Scientist: Which surface does this nanobody cover? The target is a protein annotated as Acyl-CoA, from unclassified Bacteroidota, possibly a single domain.

Target: MLNDRQILFGGNILKWMDEVAYITATRLLKQGVVTISVGNINFIKPFGLGDIIELIGNVTKIGSVKVEVSVMAYRESTETGLKEKAACAKFCFAAVDELNVPKRIDMNKIESQ

Starting nanobody: QVQLVESGGGLVQAGGSLRLSCAASGSFGIVLLVGWYRQAPGKQRELVATIFNDGDINYADSVKGRFTISRDNAKNTVYLQMNSLKPEDTAVYYCRHLVYRGGRNYDYWGQGTQVTVSS

Colleague: With both chains numbered sequentially, it covers the target's strand G57 to I62, the following G63–S64 loop, helix residue L28, and the tail from M107 to Q113. Every structure and outcome here is a model's prediction, plausible but unverified by measurement.

Scientist: Binder F52, in CDR2, lies against target I62, G63, S64 and M107. Does predicted binding rise with F52W?

Colleague: No, it falls sharply. The mutant has no reliable pose, perhaps because the double ring is too large for this spot.

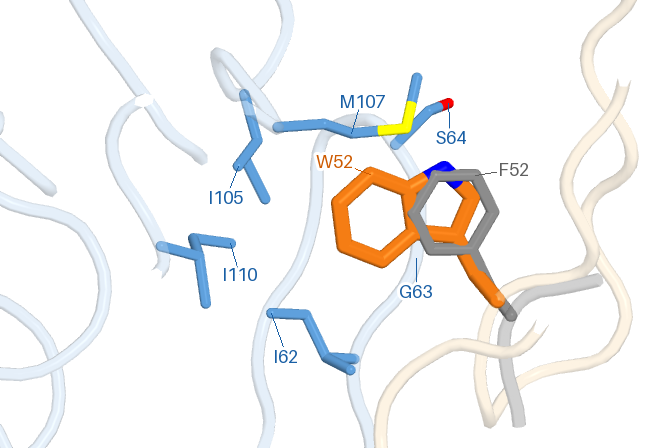
F52W near target I62, G63, S64 and M107, with the old side chain gray, the new one orange and target residues blue. These views use one predicted model apiece and draw its polar contacts as dashes; some don't hold up in repeat predictions, and the text doesn't count them.

Scientist: Binder L32, in CDR1, touches target L28, V59 and I62. What is the predicted effect of L32P?

Colleague: Negative, and strongly so. No convincing complex forms. Proline may distort the loop while withdrawing leucine's reach into that hydrophobic patch.

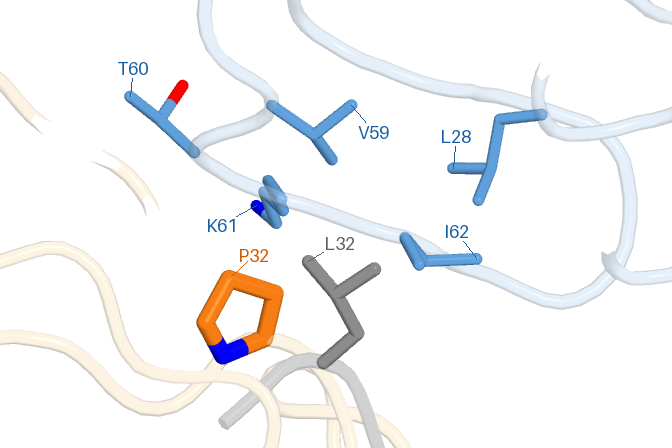
L32P near target L28, V59 and I62.

Scientist: Binder N53 hydrogen-bonds to the backbone of target T60 and I62 and rests on K61. Any predicted penalty from N53F?

Colleague: Yes, a large one, and the placement becomes uncertain. A phenyl ring cannot hydrogen-bond to the strand as an amide does, which probably matters.

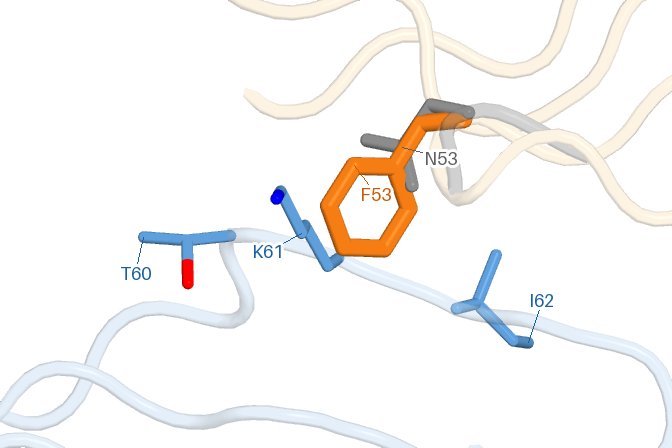
N53F overlaid on the earlier design's pose, near target T60, K61 and I62.

Scientist: Binder D56 hydrogen-bonds to target S64, both side chain and backbone. Is D56Y likely to harm binding?

Colleague: Yes, likely very harmful, with no dependable pose. Tyrosine's polar tip probably sits too far out to serve this nearby loop.

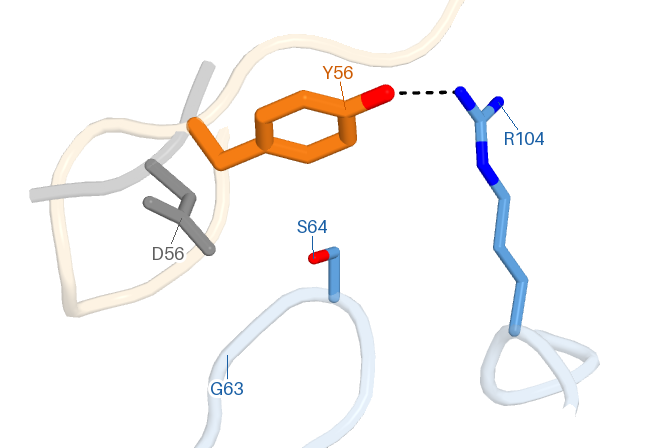
D56Y near target G63, S64 and R104.

Scientist: Binder Y100, in CDR3, touches target N58 and V59 and bonds to the G57 backbone. Changing it along with N53 and D56, does N53Q+D56F+Y100T raise predicted binding?

Colleague: No, it falls steeply, and the model cannot place the binder reliably. Several hydrogen-bonding groups change together, so no single substitution can be blamed.

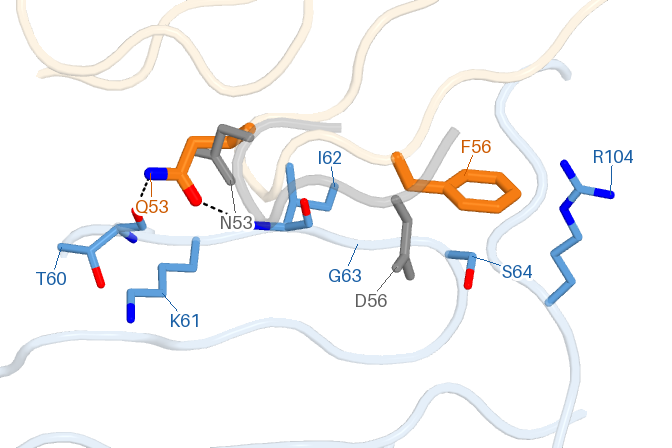
N53Q and D56F near target T60 to S64.

Scientist: Binder D107, in CDR3, bonds through its backbone to target S112. What is the predicted effect of D107V?

Colleague: Positive, by a wide margin, so this mutant becomes the incumbent, the best design so far. Valine keeps the backbone bond and leans on target E111. Removing a negative charge beside that glutamate plausibly helps. Binder L33 also gains target I62 and binder L47 gains M107, while binder I30 loses T60.

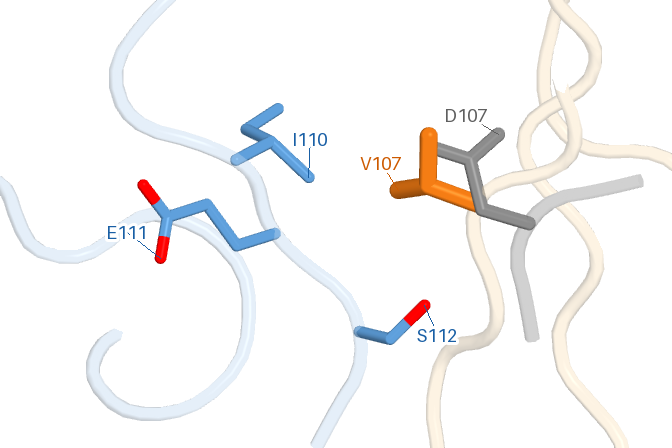
D107V near target I110, E111 and S112.

Scientist: With V107 in place, binder F52 still covers target I62 to S64 and M107. Any predicted penalty from F52Y?

Colleague: None, and no bonus either, so F52 stays. Tyrosine keeps the loop contacts but trades target M107 for I105, bonding to its backbone. Binder Y37 also bonds to target N108. The site seems to accept either six-membered aromatic ring.

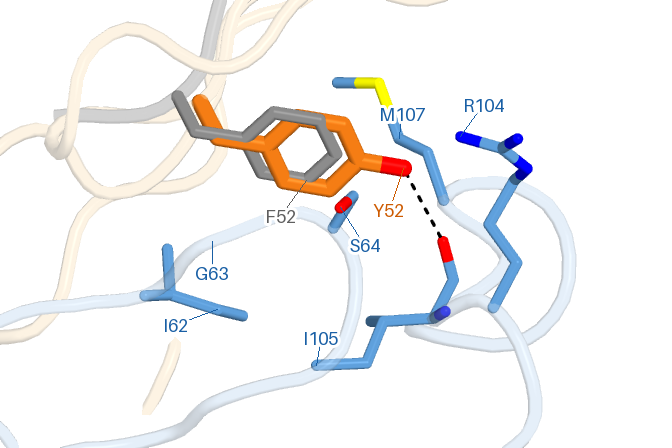
F52Y near target I62 to S64, I105 and M107.

Scientist: In the incumbent, binder L32 touches target L28 and V59, and binder Y100 touches target N58 and V59. Is L32I+F52Y+Y100R likely to harm binding?

Colleague: Yes, likely very harmful. Isoleucine retains only L28, arginine only V59, and binder N105 loses its bond to target E111. Since F52Y alone is neutral, suspicion falls on the other substitutions or the combination.

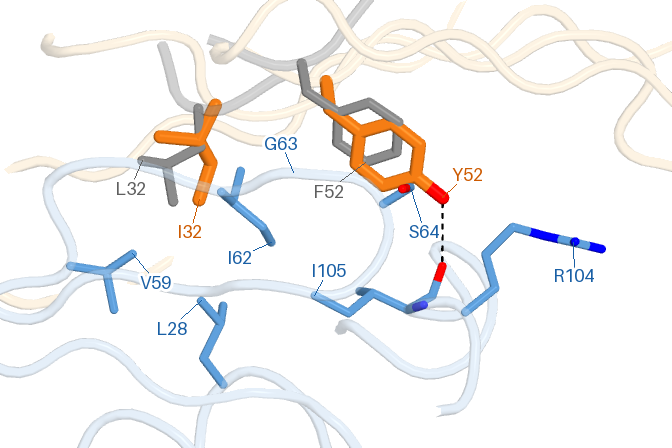
F52Y and L32I near target L28, V59, I62 and I105.

Scientist: Binder N105, in CDR3, touches target L28 and Q113 and bonds to the backbones of E111 and Q113. Does predicted binding rise with N105Y?

Colleague: Yes, it rises, giving a new incumbent. Tyrosine gives up E111, keeps L28 and Q113, and reaches target V59, bonding to its backbone. A ring with a polar tip seems suited to hydrophobic side chains beside exposed backbone. Nearby, binder L32 shifts from L28 toward T60.

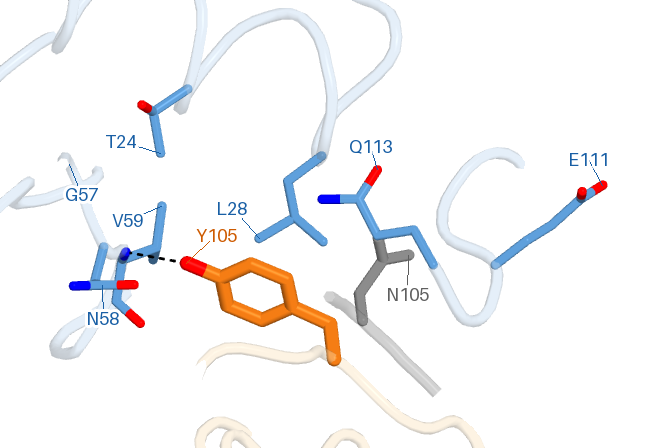
N105Y near target L28, V59, E111 and Q113.

Scientist: Binder Y100 now bonds to target N58 and touches T60, while binder F52 and D56 hold the target's G63–S64 loop. What is the predicted effect of F52S+D56L+Y100K?

Colleague: Strongly negative. Serine only grazes I62, leucine loses the S64 bonds, and lysine keeps N58 but not T60. A new salt bridge from binder D54 to target K61 does not compensate. Losing hold of the loop is a plausible cause, though the substitutions are not separated.

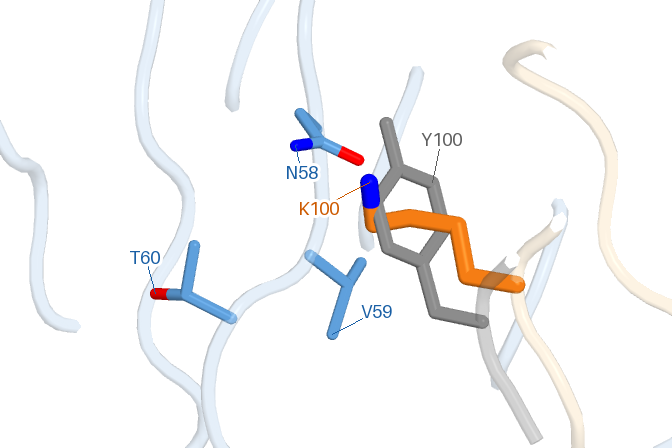
Y100K near target N58, V59 and T60.

Scientist: Binder L32 currently rests on target T60. Any predicted penalty from L32F?

Colleague: Yes, a heavy one. The ring reaches target V59, T60 and I62, but binder I30 and N53 lose T60, and binder F52 loses M107. The extra bulk apparently dislodges its neighbours, so more contact at one position can weaken the whole.

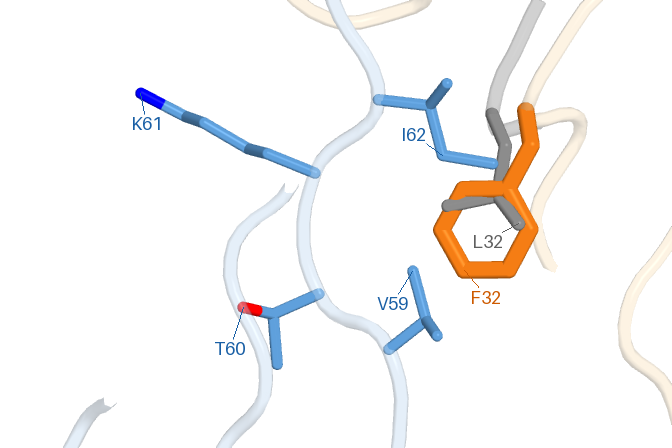
L32F near target V59 to I62.

Scientist: Back at binder F52, against target I62 to S64 and M107, is F52I likely to harm binding?

Colleague: Yes, likely very harmful, leaving no trustworthy pose. Hydrophobicity alone seems insufficient: the site appears to need a flat ring of phenylalanine's size.

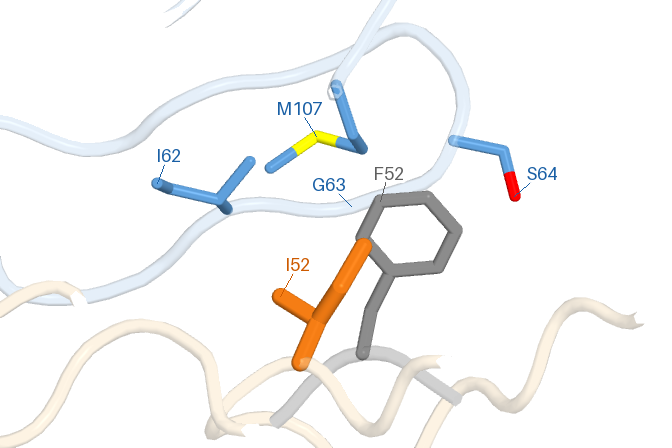
F52I near target I62, G63, S64 and M107.

Scientist: Binder G103, in CDR3, just brushes target N58. Does predicted binding rise with G103N?

Colleague: No, it stays flat, and glycine remains. Asparagine also only brushes that residue, apparently finding no partner for its amide.

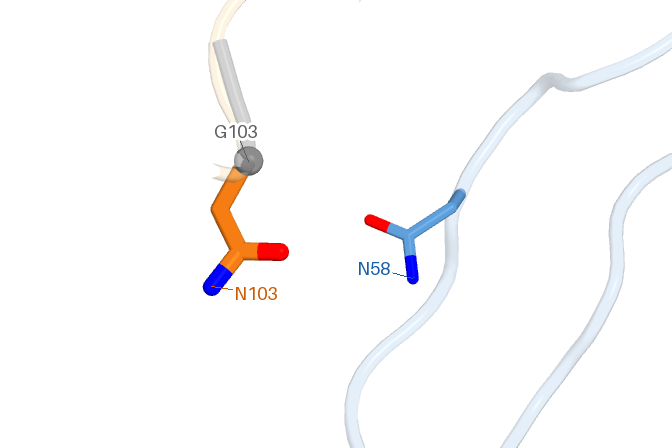
G103N near target N58.

Scientist: Binder D56 sits against target G63 and S64, hydrogen-bonding to the serine. What is the predicted effect of D56T?

Colleague: Neutral, so D56 stays. Threonine keeps only the bond to the S64 backbone. A short polar side chain may be enough here, even without a charge.

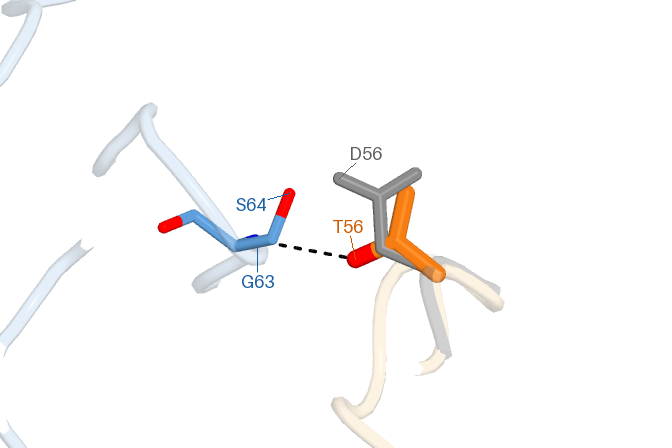
D56T near target G63 and S64.

Scientist: The binder's own N58, in CDR2, lies against target R104. Any predicted penalty from N58L?

Colleague: Yes, a large one. Leucine still touches R104, but binder I30 and Y100 lose target T60, and binder L47 loses M107. A polar group may suit the arginine better, though the local contacts don't explain those distant losses.

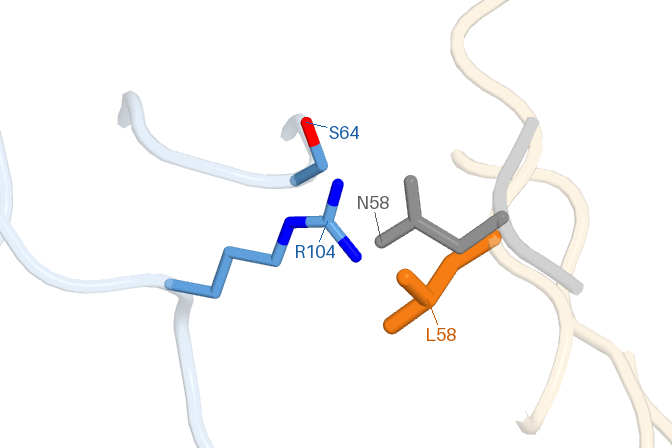
Binder N58L near target S64 and R104.

Scientist: Binder Y106 hardly meets target S112. Is Y106R likely to harm binding?

Colleague: No, likely neutral, and the incumbent stands. Arginine is equally peripheral, although binder Y105 loses its packing against target Q113. This side chain probably contributes little.

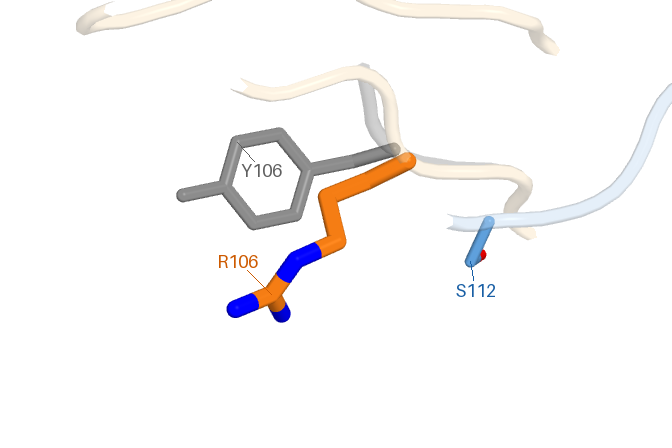
Y106R near target S112.

Scientist: Returning to binder G103, at the fringe of target N58, does predicted binding rise with G103Q?

Colleague: No, it is essentially unchanged, so glycine stays. The longer amide merely skims target I56, suggesting again that this position has little to grip.

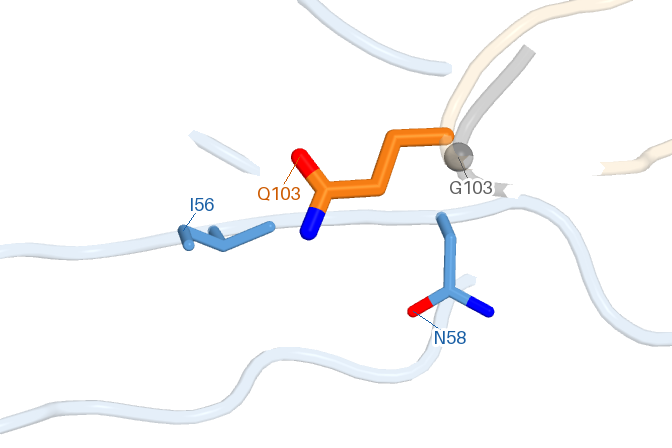
G103Q near target I56 and N58.

Scientist: Binder F52 covers the target's loop, N53 bonds to the target backbone at T60 and I62, and V107 leans on target E111. What is the predicted effect of F52Q+N53Y+V107S?

Colleague: Strongly negative, and the binder shifts position. Glutamine bonds to the I62 backbone, but tyrosine finds no stable contact, serine loses E111, and binder D54 loses its backbone pairing with I62. Several apparent anchors go at once, so their shares are unclear.

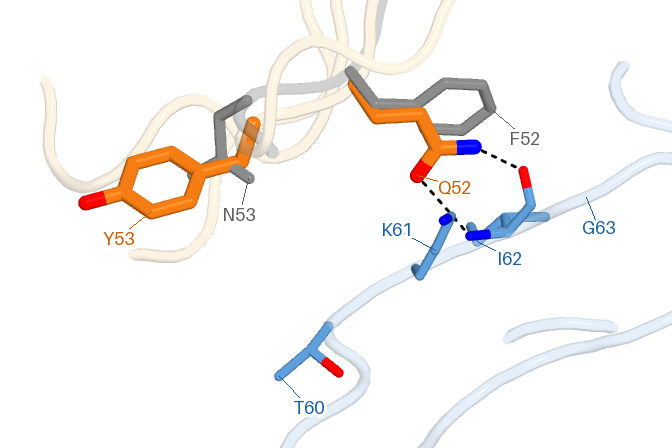
F52Q and N53Y near target T60 to G63, with the old binder overlaid on the new pose.

Scientist: Binder L33 touches target I62 and M107, Y100 bonds to target N58 and touches T60, and Y106 skims target S112. Any predicted penalty from L33A+Y100L+Y106L?

Colleague: None; it's a bonus, and this mutant becomes the incumbent. Alanine only grazes its partners, L100 rests on target N58 without the hydrogen bond, and L106 stays peripheral. Binder L98 gains target M107 as binder L47 loses it. Smaller side chains may let the loops settle, but the contacts don't explain the gain or single out a substitution.

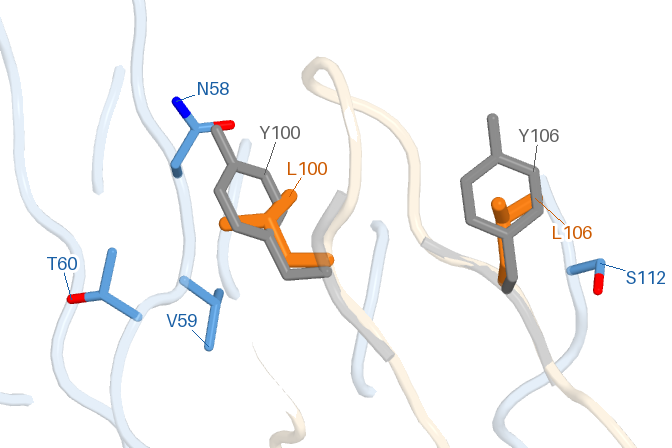
Y100L and Y106L near target N58, V59, T60 and S112.

Scientist: Which design is best overall?

Colleague: That one, carrying L33A+Y100L+N105Y+Y106L+D107V. It is predicted to bind far better than the start, with a confidently modelled interface.

Final nanobody: QVQLVESGGGLVQAGGSLRLSCAASGSFGIVLAVGWYRQAPGKQRELVATIFNDGDINYADSVKGRFTISRDNAKNTVYLQMNSLKPEDTAVYYCRHLVLRGGRYLVYWGQGTQVTVSS

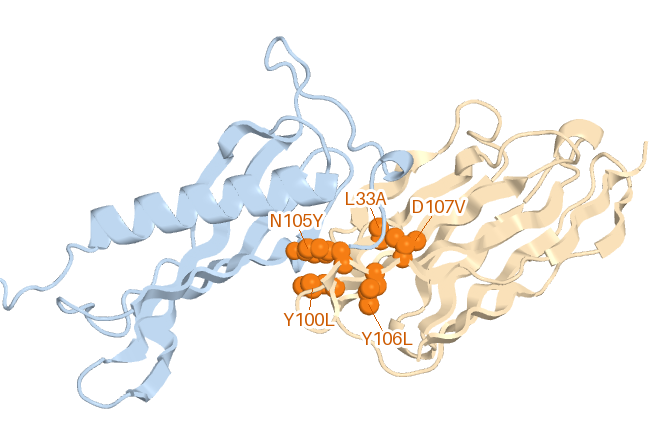
The final complex, with the target pale blue, the binder pale orange and side chains that differ from the start as orange spheres.

Scientist: So what does this target want from a binder?

Colleague: The predictions favor a close fit along the target's strand and loop. On the binder, that means leucine at 32, phenylalanine or tyrosine at 52, asparagine at 53 for backbone hydrogen bonds, and a short polar residue at 56. Binder D54 pairs with the target backbone at I62, and binder N58 is preferred to leucine beside target R104.

In CDR3, they favor tyrosine at 105, linking target L28 and V59 to the tail, and valine over aspartate at 107 beside target E111. Binder R96 and L98 also hold that tail, though neither is varied. Positions 103 and 106 look tolerant, while A33 and L100 are supported only in combination with L106.

They disfavor proline or phenylalanine at 32, tryptophan or isoleucine at 52, and aromatic rings in place of the short hydrogen-bonding side chains at 53 and 56.